# Side-chain requirements of a minibinder against RidA

The binder covered a surface of the bacterial enamine deaminase RidA made up of an exposed strand, neighbouring loops and a helix bearing arginines. All structures and binding outcomes described here were predicted by computation, and none was measured experimentally.

Target sequence: MNRKPTQPLEETERSDETTTVFLPQGWPRPKGYSNAVVLPRGRALCISGMVAWDANEQIVSSDFAEQFRQALSNVLECAKSAGSRADCIGRLTIFVADMAAYKAARPALGRIYRSLFGNHYPAMTLVEVKSLLEDGALVEIEAAGVVPD

Starting binder, 92 residues: QAESYTVNMRPTVNEDMTDAELEAARQRAKAKLEELRDDPSEQAPEQLDFLFYQLADIAYYEKEQAKARGEKPDDGPLAELASLKKKYGRPQ

Predicted starting complex, target first:
């Protein structure tokens, strides 16, 4: 709705206003993440690890994919509250309690991710951990990004 | 020399969209596939891959919504997607 004109100003000003993705020469293109991301100018934003809580701090489902949706949505809500947006998130770190559950859910996770982040792929880490602090949590997602100028 | 590109802003699709909104999104994605067919940029293959994922997501949401209404899902959109991948896909 509030789109900028499509005619670019100077290339430097445009790159300062949007996220840029980088790939080392000769490396294969990553799928579903980015190797390196440079954020637009702004202030650093750090987002706590989000579990799949609703507004009443209750885990919303026993289903891994539904917990992933809620946790990722909570990350975006935190970003929005600070004046940021999805394409200004540069890094996601994803902790899962069960790697097999993650792998089984992967197609649903792709659809969920795209419904929230579109074609923006942060730098990402996903690892299995022995446990998560919140009882019933299957996934926890922390993020870092920028509140753009 | 490293490769880089800026993130292109594209509308998302999600499970809350109506049938009409999903159909509009499909038509926009198909139009973008045609636009990219002759695009020489190094990012065009990645952009095509995203559009194929988005078209699959649209088909998925349509099928899930039909099932939630107690209707028989329509496999036509997935068959069309296969044809679109053949028409517009690029070798890696």
């Amino acid at each position: 709705m509030n789109r900028k004109p499509t005619q670019p100003l100077e290339e430097t000003e445009r790159s300062d206003e949007t996220t840029t993705v980088f790939l080392p020469q000769g490396w294969p293109r990553p799928k579903g993440y980015s190797n390196a991301v440079v954020l637009p100018r702004g202030r650093a934003l750090c987002i706590s690890g989000m579990v799949a809580w609703d507004a009443n701090e209750q885990i919303v489902s026993s289903d891994f994919a539904e917990q992933f949706r809620q946790a990722l949505s909570n990350v975006l809500e935190c970003a929005k509250s600070a004046g940021s947006r999805a394409d200004c998130i540069g890094r996601l770190t994803i902790f899962v309690a069960d790697m097999a559950a993650y792998k089984a859910a992967r197609p649903a996770l792709g659809r969920i991710y795209r419904s929230l982040f579109g074609n923006h792929y942060p730098a990402m880490t996903l690892v299995e951990v022995k446990s998560l602090l919140e009882d019933g949590a299957l996934v926890e997602i922390e993020a870092a990004g920028v509140v753009p100028d | 020399q490293a490769e880089s590109y800026t993130v292109n802003m594209r509308p998302t699709v999600n499970e809350d969209m109506t049938d009409a909104e999903l159909e509009a999104a499909r038509q926009r994605a198909k139009a973008k596939l045609e636009e990219l067919r002759d695009d020489p940029s190094e990012q065009a293959p990645e952009q095509l891959d995203f559009l194929f994922y988005q078209l699959a997501d649209i088909a998925y949401y349509e099928k899930e919504q039909a099932k939630a209404r107690g209707e028989k899902p329509d496999d036509g959109p997935l068959a069309e997607l296969a044809s679109l991948k053949k028409k517009y896909g690029r070798p890696q």

The binder's first strand and following loop paired with the target backbone at Thr19, Val21 and Leu23. Its second helix ran from target Arg29 and Lys31, past Asn119, to Arg114 and Arg111. Each step edited the running best and was compared with it.

## Threonine 12 to glutamine and aspartate 57 to glutamate

Binder Thr12 rested against target Ser115, while Asp57 lay against target Arg111 and formed a salt bridge with Arg114. With both lengthened, computed binding went down sharply. No reliable pose emerged, and the effects of the two edits could not be separated.

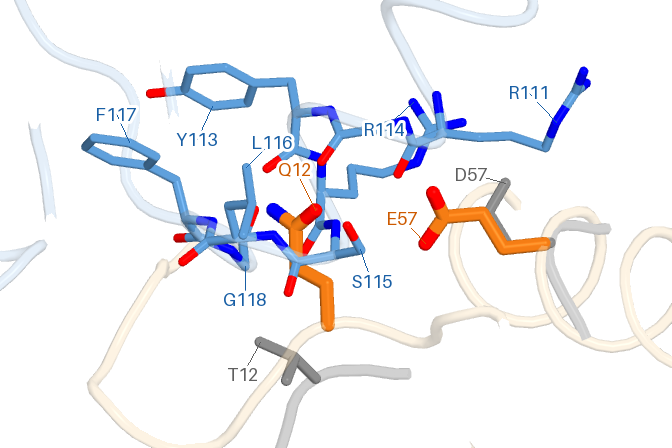
Threonine 12 to glutamine and aspartate 57 to glutamate on the earlier pose, with old side chains gray, new ones orange and target residues, including Arg111, Arg114 and Ser115, blue. The close-ups each come from a single predicted structure, whose polar contacts are dashed; some don't hold up in repeat predictions, and the text doesn't count them.

## Phenylalanine 50 to leucine

Phe50, in the binder's second helix, packed against target Arg114, Gly118 and Asn119. The leucine variant ranked far lower. It could not be placed confidently, suggesting that a smaller, branched side chain was a poor substitute for the flat ring.

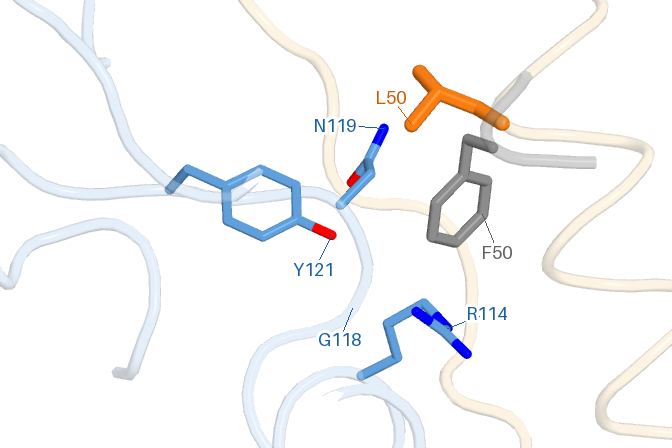
Phenylalanine 50 to leucine, beside target Arg114, Gly118, Asn119 and Tyr121.

## Phenylalanine 50 to tryptophan

The same ring over target Arg114, Gly118 and Asn119 was next enlarged. Predicted affinity was lower. Tryptophan kept those contacts, while binder Val7 lost its packing against target Thr19 and binder Thr12 gained a hydrogen bond to the backbone of target Ser115. The extra bulk may have shifted the binder's loop.

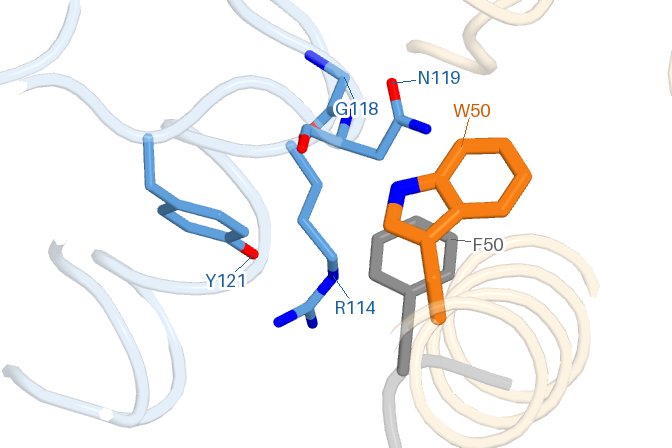
Phenylalanine 50 to tryptophan, beside target Arg114, Gly118, Asn119 and Tyr121.

## Proline 45 to aspartate

Pro45, early in the binder's second helix, had no lasting contact with the target. Computed binding went up with aspartate, and this variant became the running best. Asp45 made a backbone hydrogen bond and a salt bridge to target Arg29, which also paired with binder Glu42. Negative charge probably suited this basic loop, and removing proline may have helped by freeing a backbone amide.

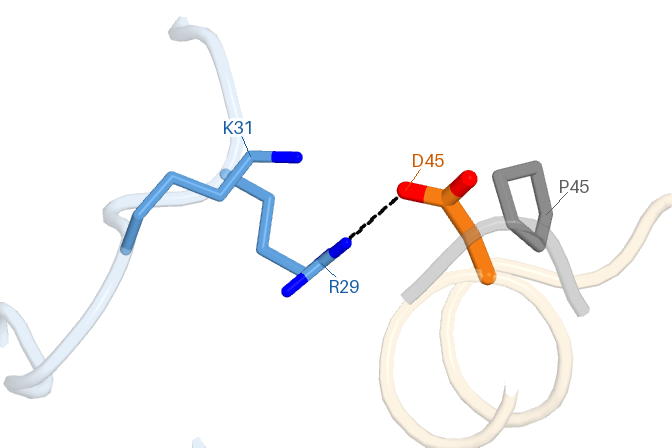
Proline 45 to aspartate, with target Arg29 and Lys31.

## Valine 7 to serine

Binder Val7 paired with the backbone of target Thr19 and leaned on His120. Serine left the ranking about level and was not kept. It preserved the pairing, packed against Thr19 and hydrogen-bonded to His120, while binder Met9 moved from target Asp87 and His120 to Phe117. These gains and losses may have cancelled.

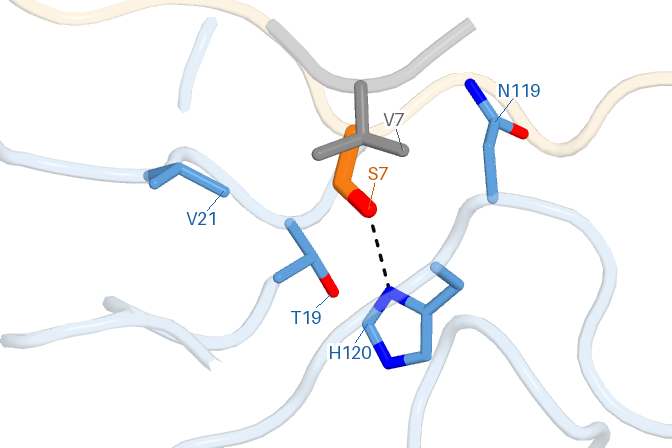
Valine 7 to serine, with target Thr19, Val21, Asn119 and His120.

## Tyrosine 61 to glutamate

Tyr61, in the binder's second helix, only grazed target Arg111 and Ser115. With glutamate, predicted affinity was much lower, and no dependable pose was found. Such light contacts did not explain the loss; the ring may have supported the binder's own fold.

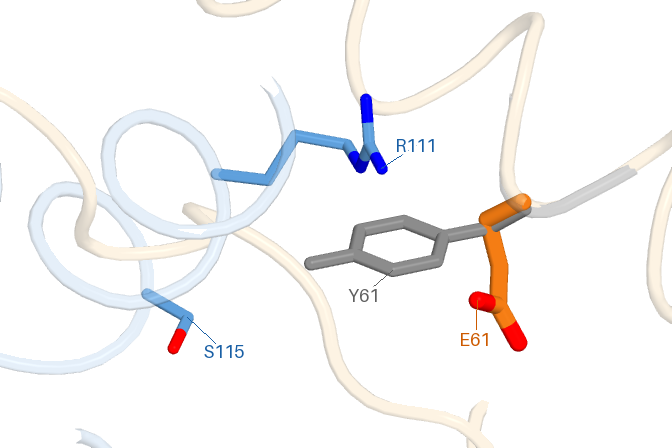
Tyrosine 61 to glutamate, overlaid on the earlier pose near target Arg111 and Ser115.

## Phenylalanine 50 to histidine and aspartate 57 to isoleucine

Binder Phe50 and Asp57 both met target Arg114, the former also covering Gly118 and Asn119 and the latter Arg111. The double variant ranked far lower and had no convincing pose. The more polar ring, the lost charge or both could have been responsible.

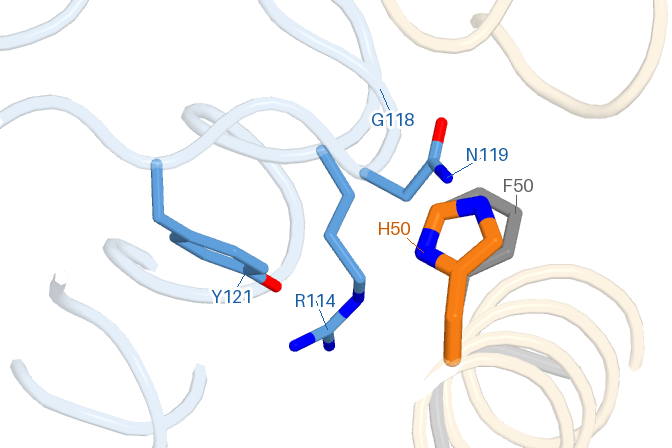
Phenylalanine 50 to histidine, overlaid on the earlier pose near target Arg114, Gly118 and Asn119.

## Asparagine 8 to methionine

Binder Asn8, a loop residue, hydrogen-bonded to target Asn119 through its backbone. Computed binding hardly moved, and the edit was set aside. Methionine made the same bond, which presumably depended little on the side chain.

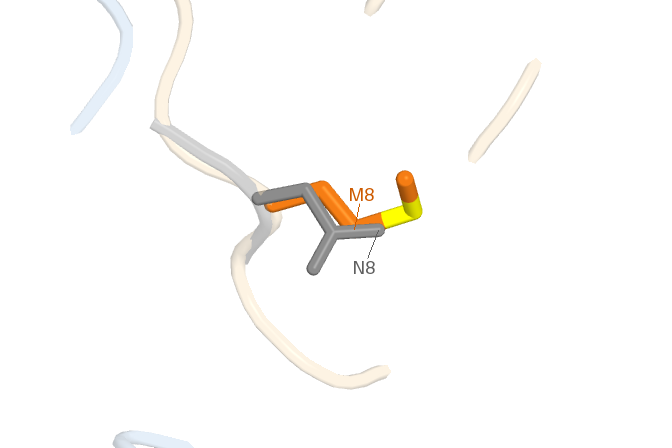
Asparagine 8 to methionine, with no target residue near enough to be drawn.

## Aspartate 57 to asparagine

This step changed only binder Asp57, the neighbour of target Arg111 and salt-bridge partner of Arg114. Computed binding went down steeply, leaving the pose uncertain. Because asparagine has nearly the same shape but no charge, the result pointed to a need for the carboxylate.

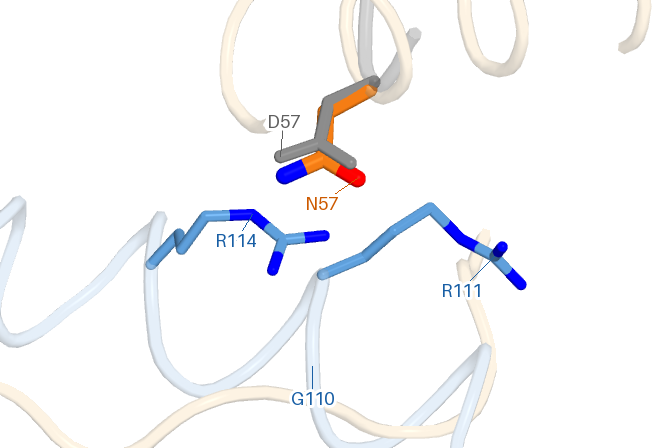
Aspartate 57 to asparagine, overlaid on the earlier pose near target Gly110, Arg111 and Arg114.

## Serine 4 to glutamine

Ser4, on the binder's strand, lay against target Phe22. The glutamine variant ranked about the same and was not retained. Its longer side chain also reached target Thr20, apparently to little benefit.

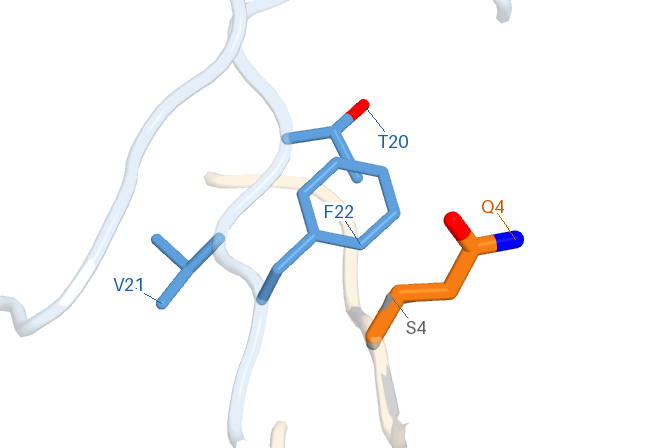
Serine 4 to glutamine, alongside target Thr20, Val21 and Phe22.

## Glutamine 1 to proline and glutamate 42 to leucine

In the running best, Gln1 had no persistent target contact, and Glu42 formed a salt bridge with target Arg29. Predicted affinity was higher after the two edits, and both were carried forward. Pro1 brushed target Gln25, and Leu42 lightly met target Leu23 and Arg29. These faint contacts did not account for the gain, and neither edit could be credited alone.

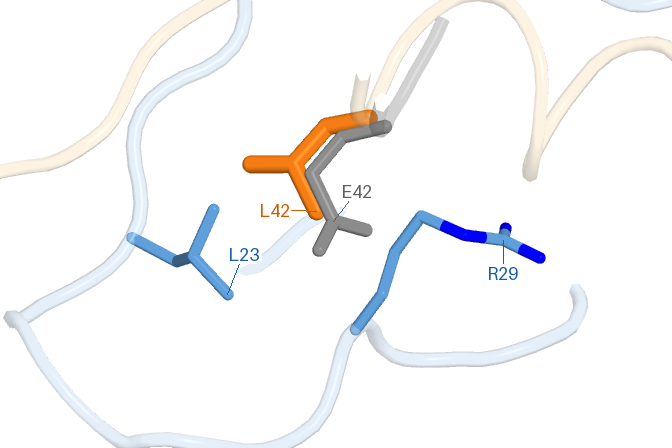
Glutamate 42 to leucine, with target Leu23 and Arg29.

## Proline 1 to glutamine and tyrosine 60 to glutamate

Binder Pro1 skimmed target Gln25, whereas Tyr60 packed against target Arg111. Replacing both sent computed binding far down, with no trustworthy pose. Earlier designs had docked with Gln1, making loss of the tyrosine the likelier cause, although it was not tested alone.

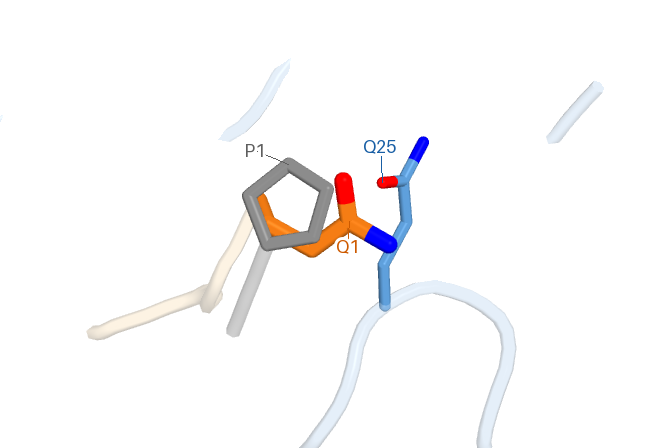
Proline 1 to glutamine, near target Gln25.

## Valine 7 to alanine and glutamate 46 to lysine

Binder Val7 contacted target Thr19 and His120, while Glu46 lay against target Arg29 and hydrogen-bonded to Asn119. This pair of edits ranked much lower. Ala7 held Thr19 but lost His120, and Lys46 bonded instead to the backbone of target Pro30. Binder Tyr5 lost its packing against target Arg29, and Asp45 its backbone bond to it. Positive charge beside that arginine was plausibly unfavorable, though alanine may have contributed.

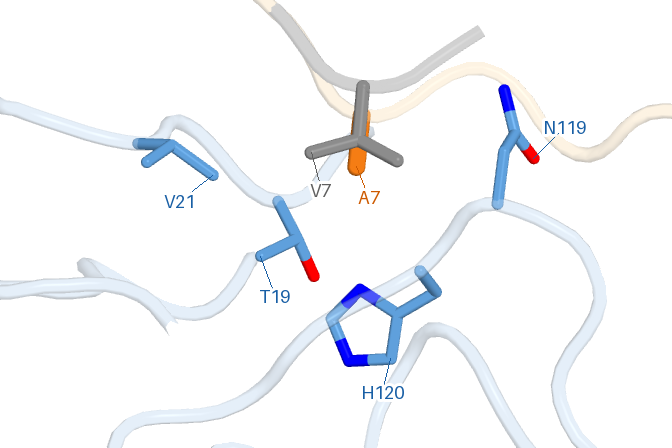
Valine 7 to alanine, with target Thr19, Val21, Asn119 and His120.

## Arginine 10 to leucine

Arg10, in the binder's loop, met target Asn119 through packing and a backbone hydrogen bond. Leucine ranked higher and joined the running best. It kept both interactions, and binder Glu46 now also packed against Asn119. Removing a positive charge near a basic surface may have helped.

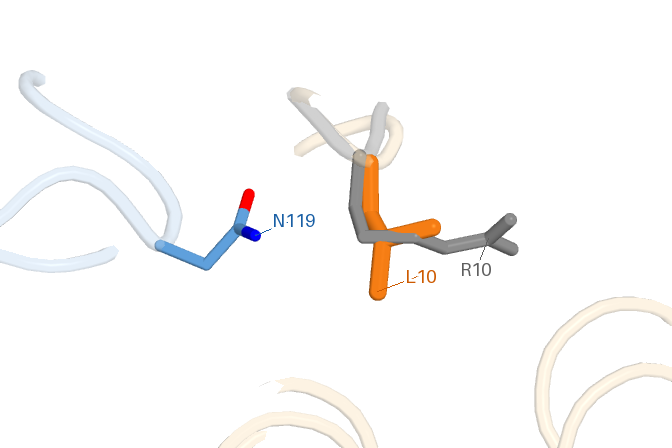
Arginine 10 to leucine, beside target Asn119.

## Aspartate 45 to valine

Binder Asp45 held target Arg29 by a salt bridge and a backbone hydrogen bond. Predicted affinity was essentially unchanged with valine, so aspartate stayed. Binder Val45 and Leu42 packed against Arg29, and Glu46 took over the salt bridge while leaving target Asn119. The neighbouring acid thus seemed able to compensate.

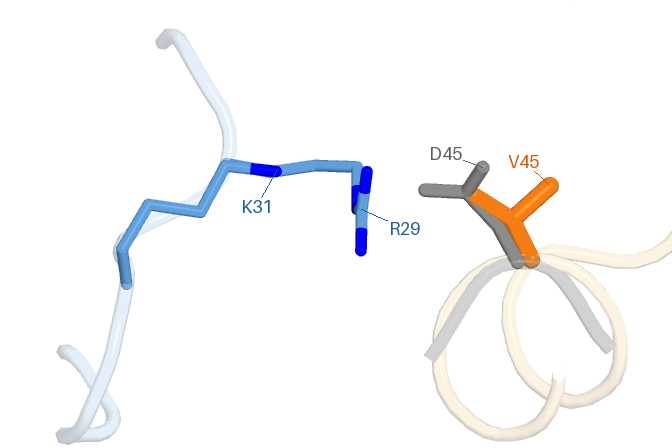
Aspartate 45 to valine, with target Arg29 and Lys31.

## Tyrosine 5 to arginine and aspartate 45 to glycine

Binder Tyr5 paired with target Val21 and, like Asp45, contacted target Arg29. Computed binding went down when both were replaced. Arg5 retained Val21 but not Arg29, which Gly45 scarcely reached, although binder Leu42 now packed against it. A looser hold on that arginine was a likely cause, with each edit's share unknown.

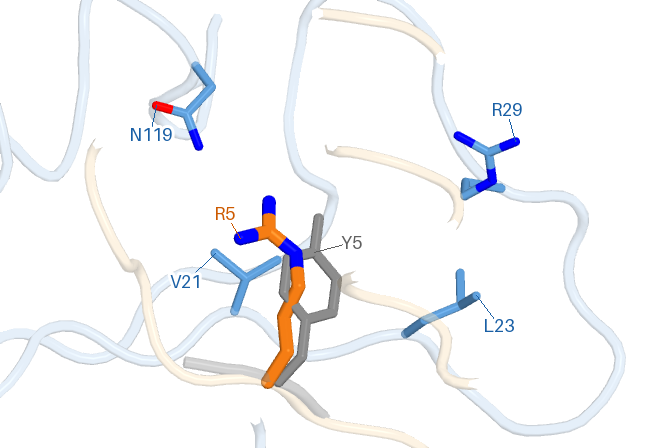
Tyrosine 5 to arginine, with target Val21, Leu23, Arg29 and Asn119.

## Tyrosine 53 to aspartate

Tyr53, in the binder's second helix, rested on target Arg114. The ranking stayed much the same, and the edit was not adopted. Asp53 still packed there and added a salt bridge, while binder Asp49 gained packing against target Lys31. Charge pairing may have offset the loss of the ring.

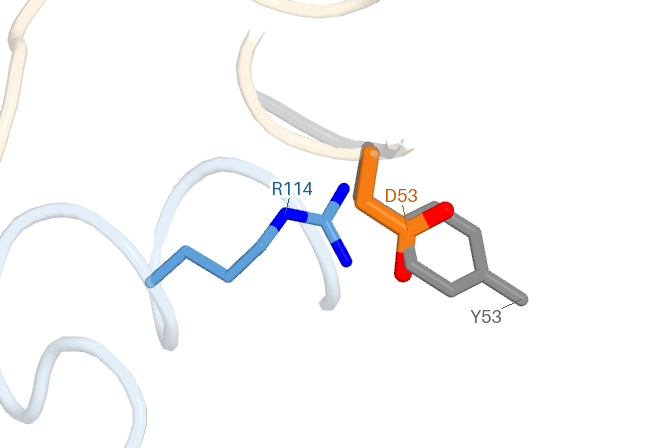
Tyrosine 53 to aspartate, beside target Arg114.

## The resulting design and the target's preferences

The best design overall combined glutamine 1 to proline, arginine 10 to leucine, glutamate 42 to leucine and proline 45 to aspartate. It ranked far higher than the start, with a confidently predicted interface.

Final sequence: PAESYTVNMLPTVNEDMTDAELEAARQRAKAKLEELRDDPSLQADEQLDFLFYQLADIAYYEKEQAKARGEKPDDGPLAELASLKKKYGRPQ

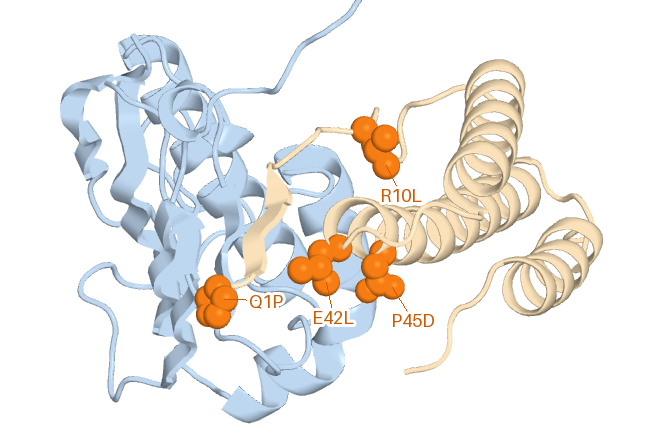
The final complex, with the target pale blue, the binder pale orange and side chains that differ from the start as orange spheres.

Along the target's helix and adjoining loop, the predictions favored phenylalanine at binder position 50, aspartate at 57 and tyrosine at 61, and probably tyrosine at 60. Position 53 accepted either tyrosine or aspartate. Facing target Arg29 and Lys31, they favored an acidic stretch of binder Asp45, Glu46 and Asp49, with Tyr5 nearby, although valine served about as well at 45.

Binder positions 3, 5 and 7 carried the backbone pairing with the target's strand, and positions 4, 7 and 8 each tolerated a different side chain. Leucine was preferred to arginine at 10, and Pro1 and Leu42 were favored as a pair. The predictions argued against resizing Phe50, neutralizing Asp57, putting glutamate at 61 or keeping proline at 45. Less certainly, since these edits came paired with others, they disfavored glutamate at 60 and positive charge at 5 or 46, beside the target's Arg29.